User: The target is the Roadblock/LAMTOR2 domain-containing protein from Tenacibaculum piscium.

Target sequence: MSDFLTLFTKEIKNNLPGYIAFSIINFETEEIITSHSSRSDFDVSVGLASSLQVAKSNRKALTASGITSDINEVLITLDTKLEIMDFSENEEFMCYLAVDSSLANLGMTRSLFNKYKKDIVRELN

Starting nanobody, numbered sequentially along its chain: QVQLVESGGGLVQPRGSLRLSCAASGFIDDFSFMSWYRQAPGKEREMVSTIFLITGSTNYSDSVKGRFTISRDNAKNTVYLHMNSLKPEDTAVYYCNAGGRRSEPWGQGTQVTVSS

The predicted pose of the binder on its target:
Amino acid sequence: MSDFLTLFTKEIKNNLPGYIAFSIINFETEEIITSHSSRSDFDVSVGLASSLQVAKSNRKALTASGITSDINEVLITLDTKLEIMDFSENEEFMCYLAVDSSLANLGMTRSLFNKYKKDIVRELN
Amino acid sequence: QVQLVESGGGLVQPRGSLRLSCAASGFIDDFSFMSWYRQAPGKEREMVSTIFLITGSTNYSDSVKGRFTISRDNAKNTVYLHMNSLKPEDTAVYYCNAGGRRSEPWGQGTQVTVSS
């Protein structure tokens, strides 16, 4: 299991222009399954915590409104940063990615990350 | 459902070469990577090589680096393992597998035997 997470982290670092950070979290328990950064770790814990709060608040609002649909993806765009939260089936895992938006191709980044997420989640069982 | 079938194994002399094939029966683009594994008698199955299908990035175990090459033919839905400079220690059954499917039943594999 950790060997596959290492392979995926290496692939992401080498092939996503502007890569900053990658994390997988159990959404219900908030347990961090893996967390990696290519740069200063200052913003990783802050960015992840704020993104988790956004997703948790949205889930809470959906539940209060009687909506049973899963959250699929949350995007947060800043002047220089793109944060992507892709969710596994039933919102079991939140897969977090941060990239420098000046270096990243948005469409390619989202497509590649979503495809890697599917295989990573399948390996986590 | 995608099925993966290994072929191309055989008996070869030391320093010889073989090309293994992993043919997919379905659409391979459902996976982000494909890997070759091998299992020698009495040993655990080990990863040999991996190719990421979108980017073409490749990875190799230290024991085969420089001797083996993994590649893909997109038109034929097939991944290859080109094995050169073969050694008796490369003797094993070779299996291919796709991303996220390691827990599923493995195929029969293809036997590679390097004579001493």

Every structure and outcome here is a computational prediction, with nothing measured in a lab.

The first candidate carries Phe31→Tyr in the binder's CDR1. Should it bind worse than the starting design?

Model: No, it is predicted to bind about the same, so the start remains the running best. Either ring only grazes the target's Lys115, Asp119 and Arg122, which may leave the added hydroxyl little to do.

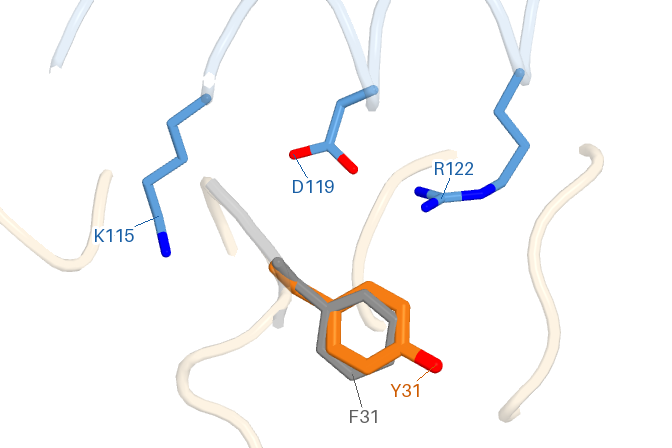
Phe31→Tyr, with the old side chain gray, the new one orange, and target Lys115, Asp119 and Arg122 blue. Each close-up shows one of several predicted models, with close polar atoms joined by dashes; the text counts only contacts that most of the models share.

User: Does Phe52→Leu in CDR2 weaken binding?

Model: Yes, predicted binding falls sharply. Phe52 rests against the target's Leu7, Phe8, Glu11 and Tyr116, while the leucine candidate cannot be placed reliably on the target. Leucine is also hydrophobic, so the ring's size and flat shape probably matter.

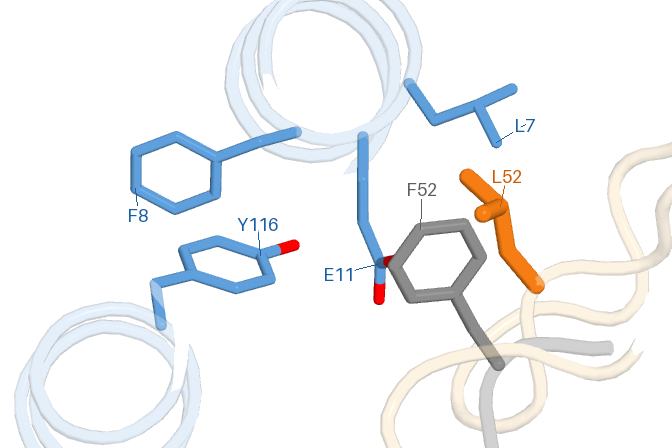
Phe52→Leu beside target Leu7, Phe8, Glu11 and Tyr116.

User: What does Ser32→Asn + Gly100→Ser do to the strength of the complex?

Model: It greatly weakens the modelled complex, leaving no trustworthy arrangement. Ser32 in CDR1 lies against target Lys115 and Tyr116 and hydrogen-bonds to Asp119, whereas Gly100 in CDR3 hardly meets the target. Asparagine may crowd the serine's site, but either substitution could be responsible.

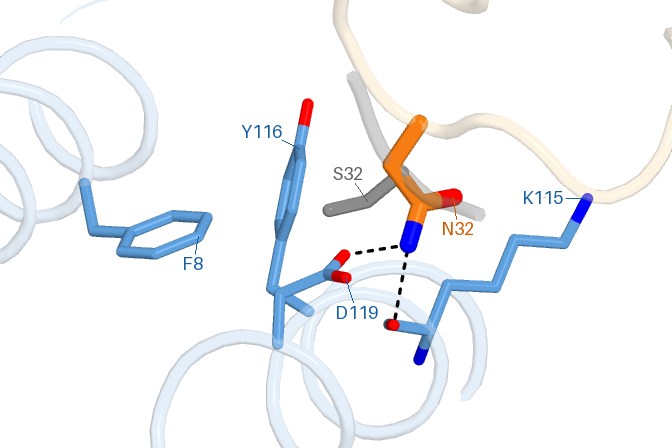
Ser32→Asn with target Phe8, Lys115, Tyr116 and Asp119.

User: Should Thr50→Ser + Asn59→Tyr, both in CDR2, go into the affinity-maturation round?

Model: Yes, the pair is predicted to boost binding, and this candidate becomes the running best. Thr50 only brushes target Leu7, while Ser50 settles against it. Asn59 touches target Leu7 and hydrogen-bonds to Lys10; Tyr59 lies along Leu7, Lys10 and Glu11 and hydrogen-bonds to Glu11 and Asn14. The binder's Ser32 and Phe33 also gain packing. A broad ring with a polar tip plausibly suits this partly greasy, partly charged helix, though neither substitution can take the credit alone.

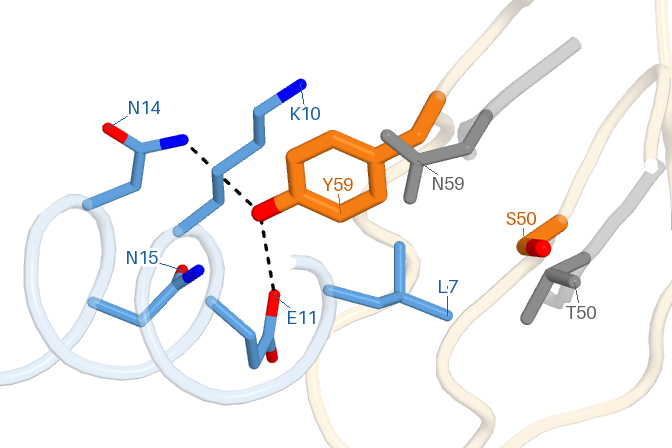
Thr50→Ser + Asn59→Tyr with target Leu7, Lys10, Glu11, Asn14 and Asn15.

User: Should Phe31→Asp + Phe52→Lys bind worse than the new running best?

Model: Yes, it is expected to bind far worse, and its position on the target is uncertain. The binder's Phe31 is peripheral, so the likelier cause is a flexible, charged lysine replacing the ring beside target Leu7, Phe8 and Tyr116. Asp31 may contribute too.

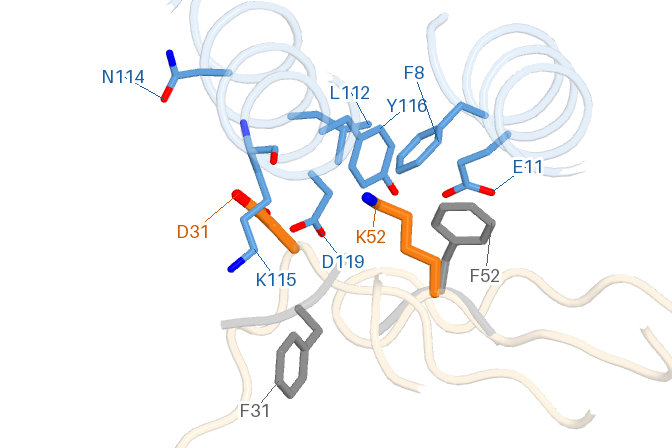
Phe31→Asp + Phe52→Lys laid onto the earlier design's pose, with target Phe8, Glu11, Lys115, Tyr116 and Asp119.

User: Does Phe31→Leu + Phe52→Leu weaken binding?

Model: Yes, by a wide margin in the prediction, with no dependable structure to inspect. Phe52→Leu alone has the same effect on the starting design, so losing that ring's packing is probably enough. The effect of Leu31 cannot be separated out.

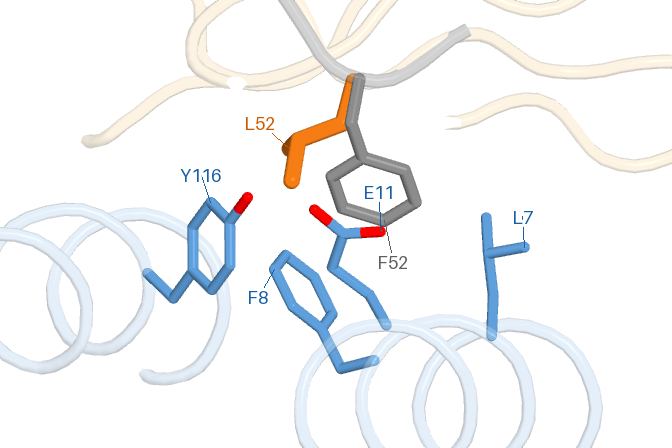
Phe52→Leu overlaid on the earlier design's pose, with target Leu7, Phe8, Glu11 and Tyr116.

User: What does Asp29→Gly in CDR1 do to the strength of the complex?

Model: Nothing notable is predicted, and the running best keeps Asp29. This position hydrogen-bonds to target Lys115 through its backbone, which glycine does as well, so the acidic side chain appears dispensable.

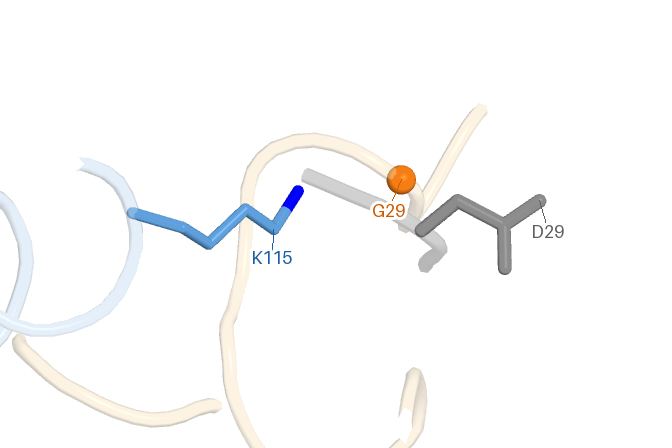
Asp29→Gly beside target Lys115.

User: Should Phe31→Tyr + Phe52→Tyr go forward for maturation?

Model: No, it severely undermines computed binding. Tyr52 keeps contact with target Phe8, Glu11 and Tyr116, but leaves Leu7 and hydrogen-bonds to Asp119. The binder's Ser32 loses its backbone bond to that aspartate, and its Asp29 loses the bond to target Lys115. Tyr31 only skims target Arg122 and is neutral alone in the starting design, which suggests that the hydroxyl at position 52 shifts the binder into a poorer fit.

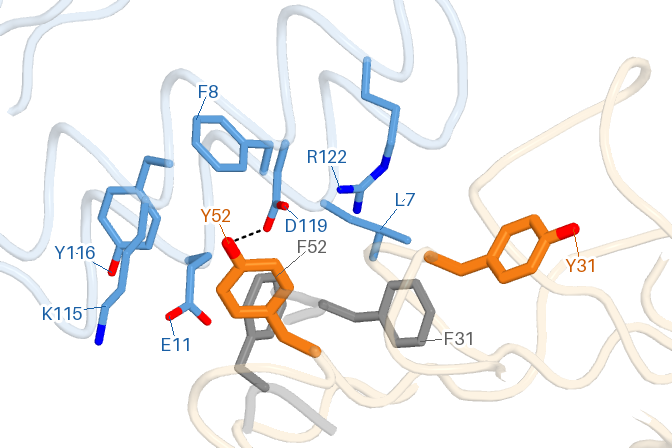
Phe31→Tyr + Phe52→Tyr with target Leu7, Phe8, Glu11, Lys115, Tyr116, Asp119 and Arg122.

User: Would Gly99→Ser in CDR3 bind worse than the running best?

Model: Yes, much worse according to the prediction, which finds no convincing placement. In the running best, Gly99 makes only glancing contact with target Asp119, Arg122 and Glu123, so contacts do not explain the loss. The loop may need glycine's small size or backbone freedom.

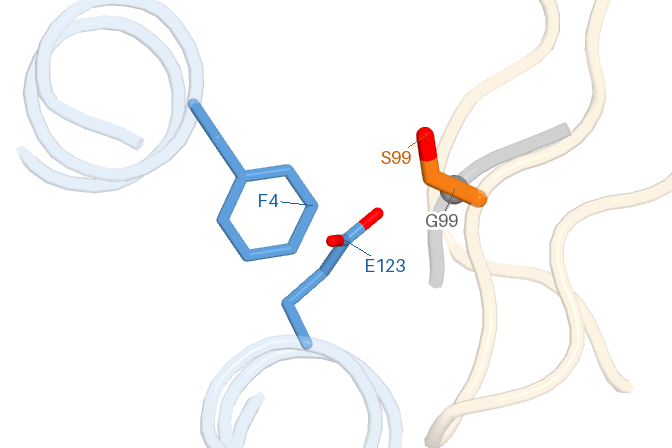
Gly99→Ser laid onto the earlier design's pose, with target Phe4 and Glu123.

User: Does Phe33→Leu in CDR1 weaken binding?

Model: No, it strengthens predicted binding and joins Ser50 and Tyr59 in the running best. Leucine meets the same target residues as phenylalanine: Phe4, Leu7 and Phe8. The binder's Phe31 now leans on target Arg122, although binder Ser32 loses some packing and Tyr59 loses its bond to target Asn14. This trade does not clearly explain the gain; a smaller hydrophobic side chain may simply fit the patch more comfortably.

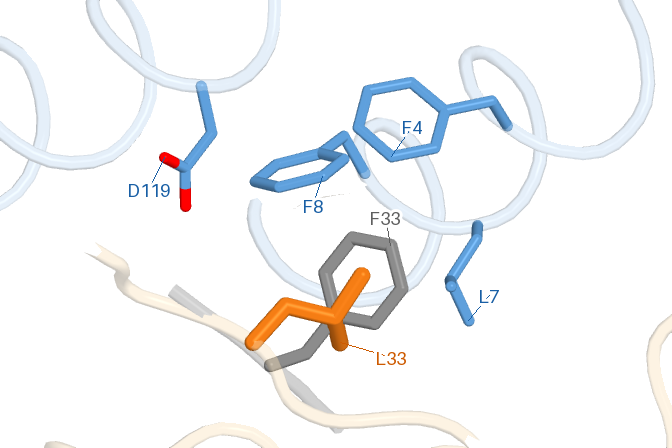
Phe33→Leu with target Phe4, Leu7, Phe8 and Asp119.

User: How does Phe52→Leu + Gly100→Asp change the strength of the complex?

Model: The modelled complex is far weaker, and its geometry is unreliable. Removing the ring from target Leu7, Phe8, Glu11 and Tyr116 is again a likely cause. An aspartate near target Glu123 could add repulsion, but this pair cannot show that.

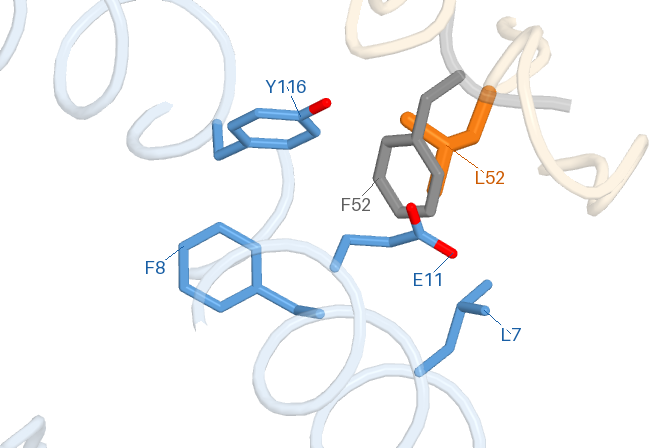
Phe52→Leu among target Leu7, Phe8, Glu11 and Tyr116.

User: Does Leu33→Arg + Ser103→Trp belong in the maturation round?

Model: No, it is predicted to damage binding heavily, and no credible pose emerges. Arginine would bring a charge to the hydrophobic patch of target Phe4, Leu7 and Phe8. Tryptophan would add bulk where Ser103 in CDR3 meets target Arg122. Either could account for the loss.

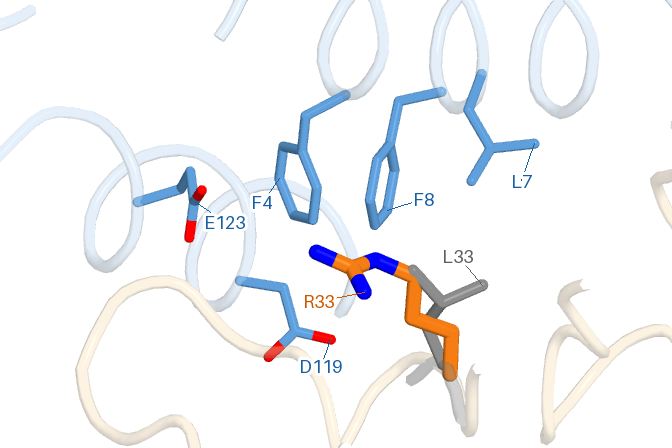
Leu33→Arg overlaid on the earlier design's pose, with target Phe4, Leu7, Phe8, Asp119 and Glu123.

User: With Leu33 in place, should Phe31→Tyr bind worse than the running best?

Model: No, expected binding is about the same, and Phe31 stays. Both rings rest on target Arg122, and the hydroxyl adds no new contact.

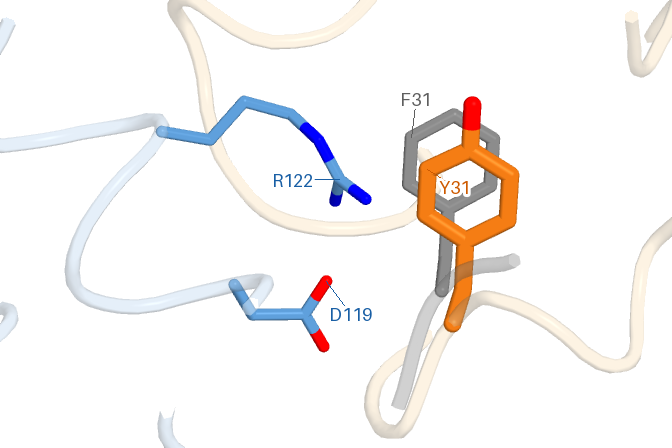
Phe31→Tyr beside target Asp119 and Arg122.

User: Does Phe52→Lys + Arg101→Tyr weaken binding?

Model: Yes, the predicted loss is large, and the new contacts cannot be read with confidence. Arg101 in CDR3 bonds to target Glu123 through its backbone, which tyrosine could in principle preserve. Suspicion therefore falls mainly on lysine replacing the Phe52 ring, though the effects are not isolated.

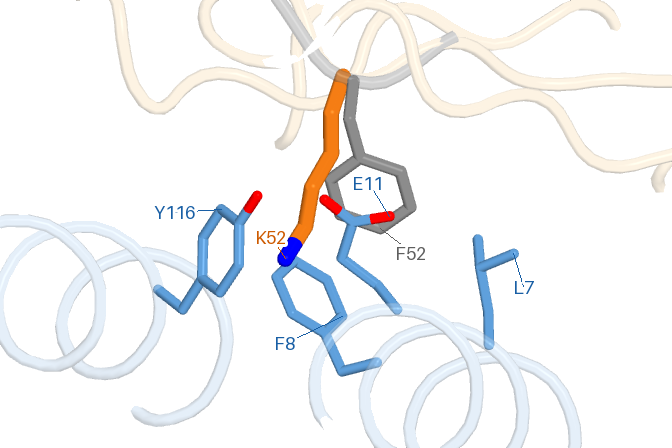
Phe52→Lys laid onto the earlier design's pose, with target Leu7, Phe8, Glu11 and Tyr116.

User: What does Asp29→Asn + Gly100→Ala do to the complex?

Model: Its computed strength hardly changes, so the running best stands. Asn29 keeps the backbone bond to target Lys115, and Ala100, like glycine, only grazes target Glu123. The binder's Tyr59 loses its bond to the backbone of target Glu11, and binder Arg102 loses packing against Glu123, at no evident cost.

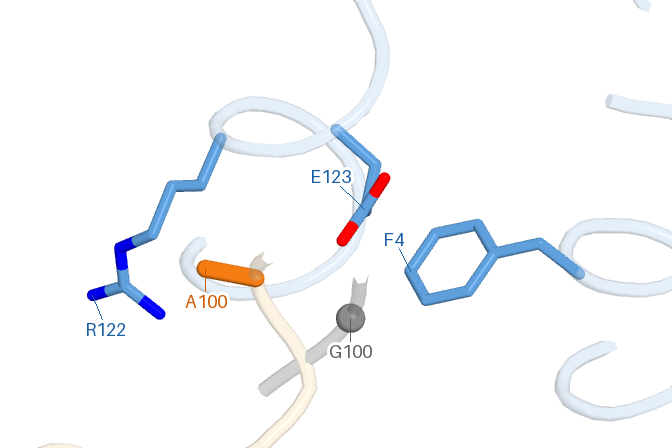
Gly100→Ala with target Phe4, Arg122 and Glu123.

User: Should Ser103→Asp go into the maturation round?

Model: No, it lowers predicted binding. Ser103 sits against target Arg122, but aspartate finds no lasting contact despite its complementary charge. The binder's Arg101 gains contact with Arg122, while both it and Arg102 lose their backbone bonds to target Glu123. Repulsion from that glutamate may be rearranging the loop.

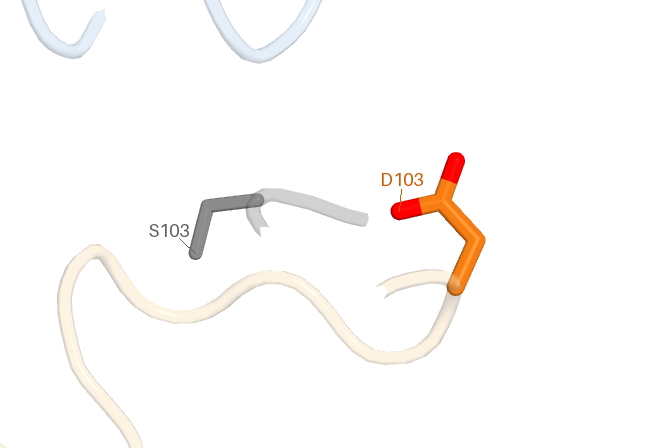
Ser103→Asp, with the old binder laid onto the new pose and no target residue near enough to draw.

User: Should Tyr59→Arg bind worse than the running best?

Model: Yes, it is predicted to bind worse, so Tyr59 stays. Arginine still touches target Leu7 but gives up the packing against Lys10 and Glu11 and the hydrogen bonds to Glu11. The binder's framework Met47 also loses contact with Leu7. Tyrosine's ring and hydroxyl seem to serve this helix better than a positive charge.

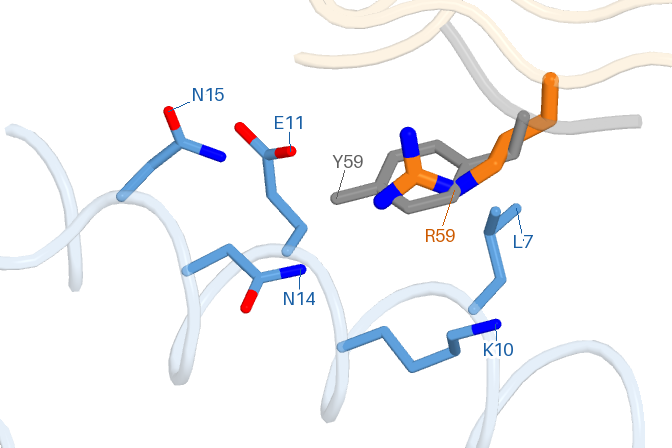
Tyr59→Arg with target Leu7, Lys10, Glu11, Asn14 and Asn15.

User: Which design is best overall, and what does this target want from a binder?

Model: The best carries Phe33→Leu + Thr50→Ser + Asn59→Tyr. Its interface is modelled with confidence, and it is predicted to bind far better than the start.

Final sequence: QVQLVESGGGLVQPRGSLRLSCAASGFIDDFSLMSWYRQAPGKEREMVSSIFLITGSTYYSDSVKGRFTISRDNAKNTVYLHMNSLKPEDTAVYYCNAGGRRSEPWGQGTQVTVSS

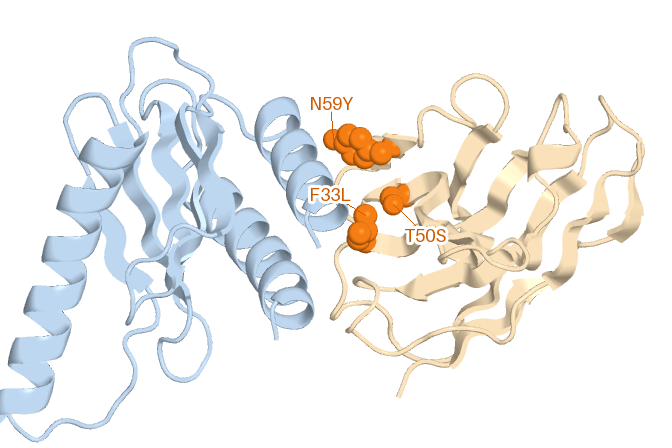
The whole final complex, with the target pale blue, the binder pale orange, and side chains that differ from the start as orange spheres.

The predictions favor well-fitted hydrophobic cover for the target's Phe4, Leu7, Phe8 and Tyr116, with phenylalanine at binder position 52 and leucine at 33. Beside these, they favor Tyr59, introduced together with Ser50, which joins the binder's Thr55 and Ser57 in hydrogen-bonding to target Glu11.

Along the target's Asp119, Arg122 and Glu123, they favor keeping the binder's small Ser32, Gly99 and Ser103, along with the CDR3 backbone bonds to Glu123, although the case for Ser32 rests on a paired substitution. The binder's edges look more forgiving: position 29 tolerates glycine or asparagine, 31 tyrosine, and 100 alanine.

The predictions argue against leucine at binder position 52, arginine at 59, serine at 99 and aspartate at 103. On the less direct evidence of paired substitutions, they also discourage lysine or tyrosine at 52 and arginine at 33.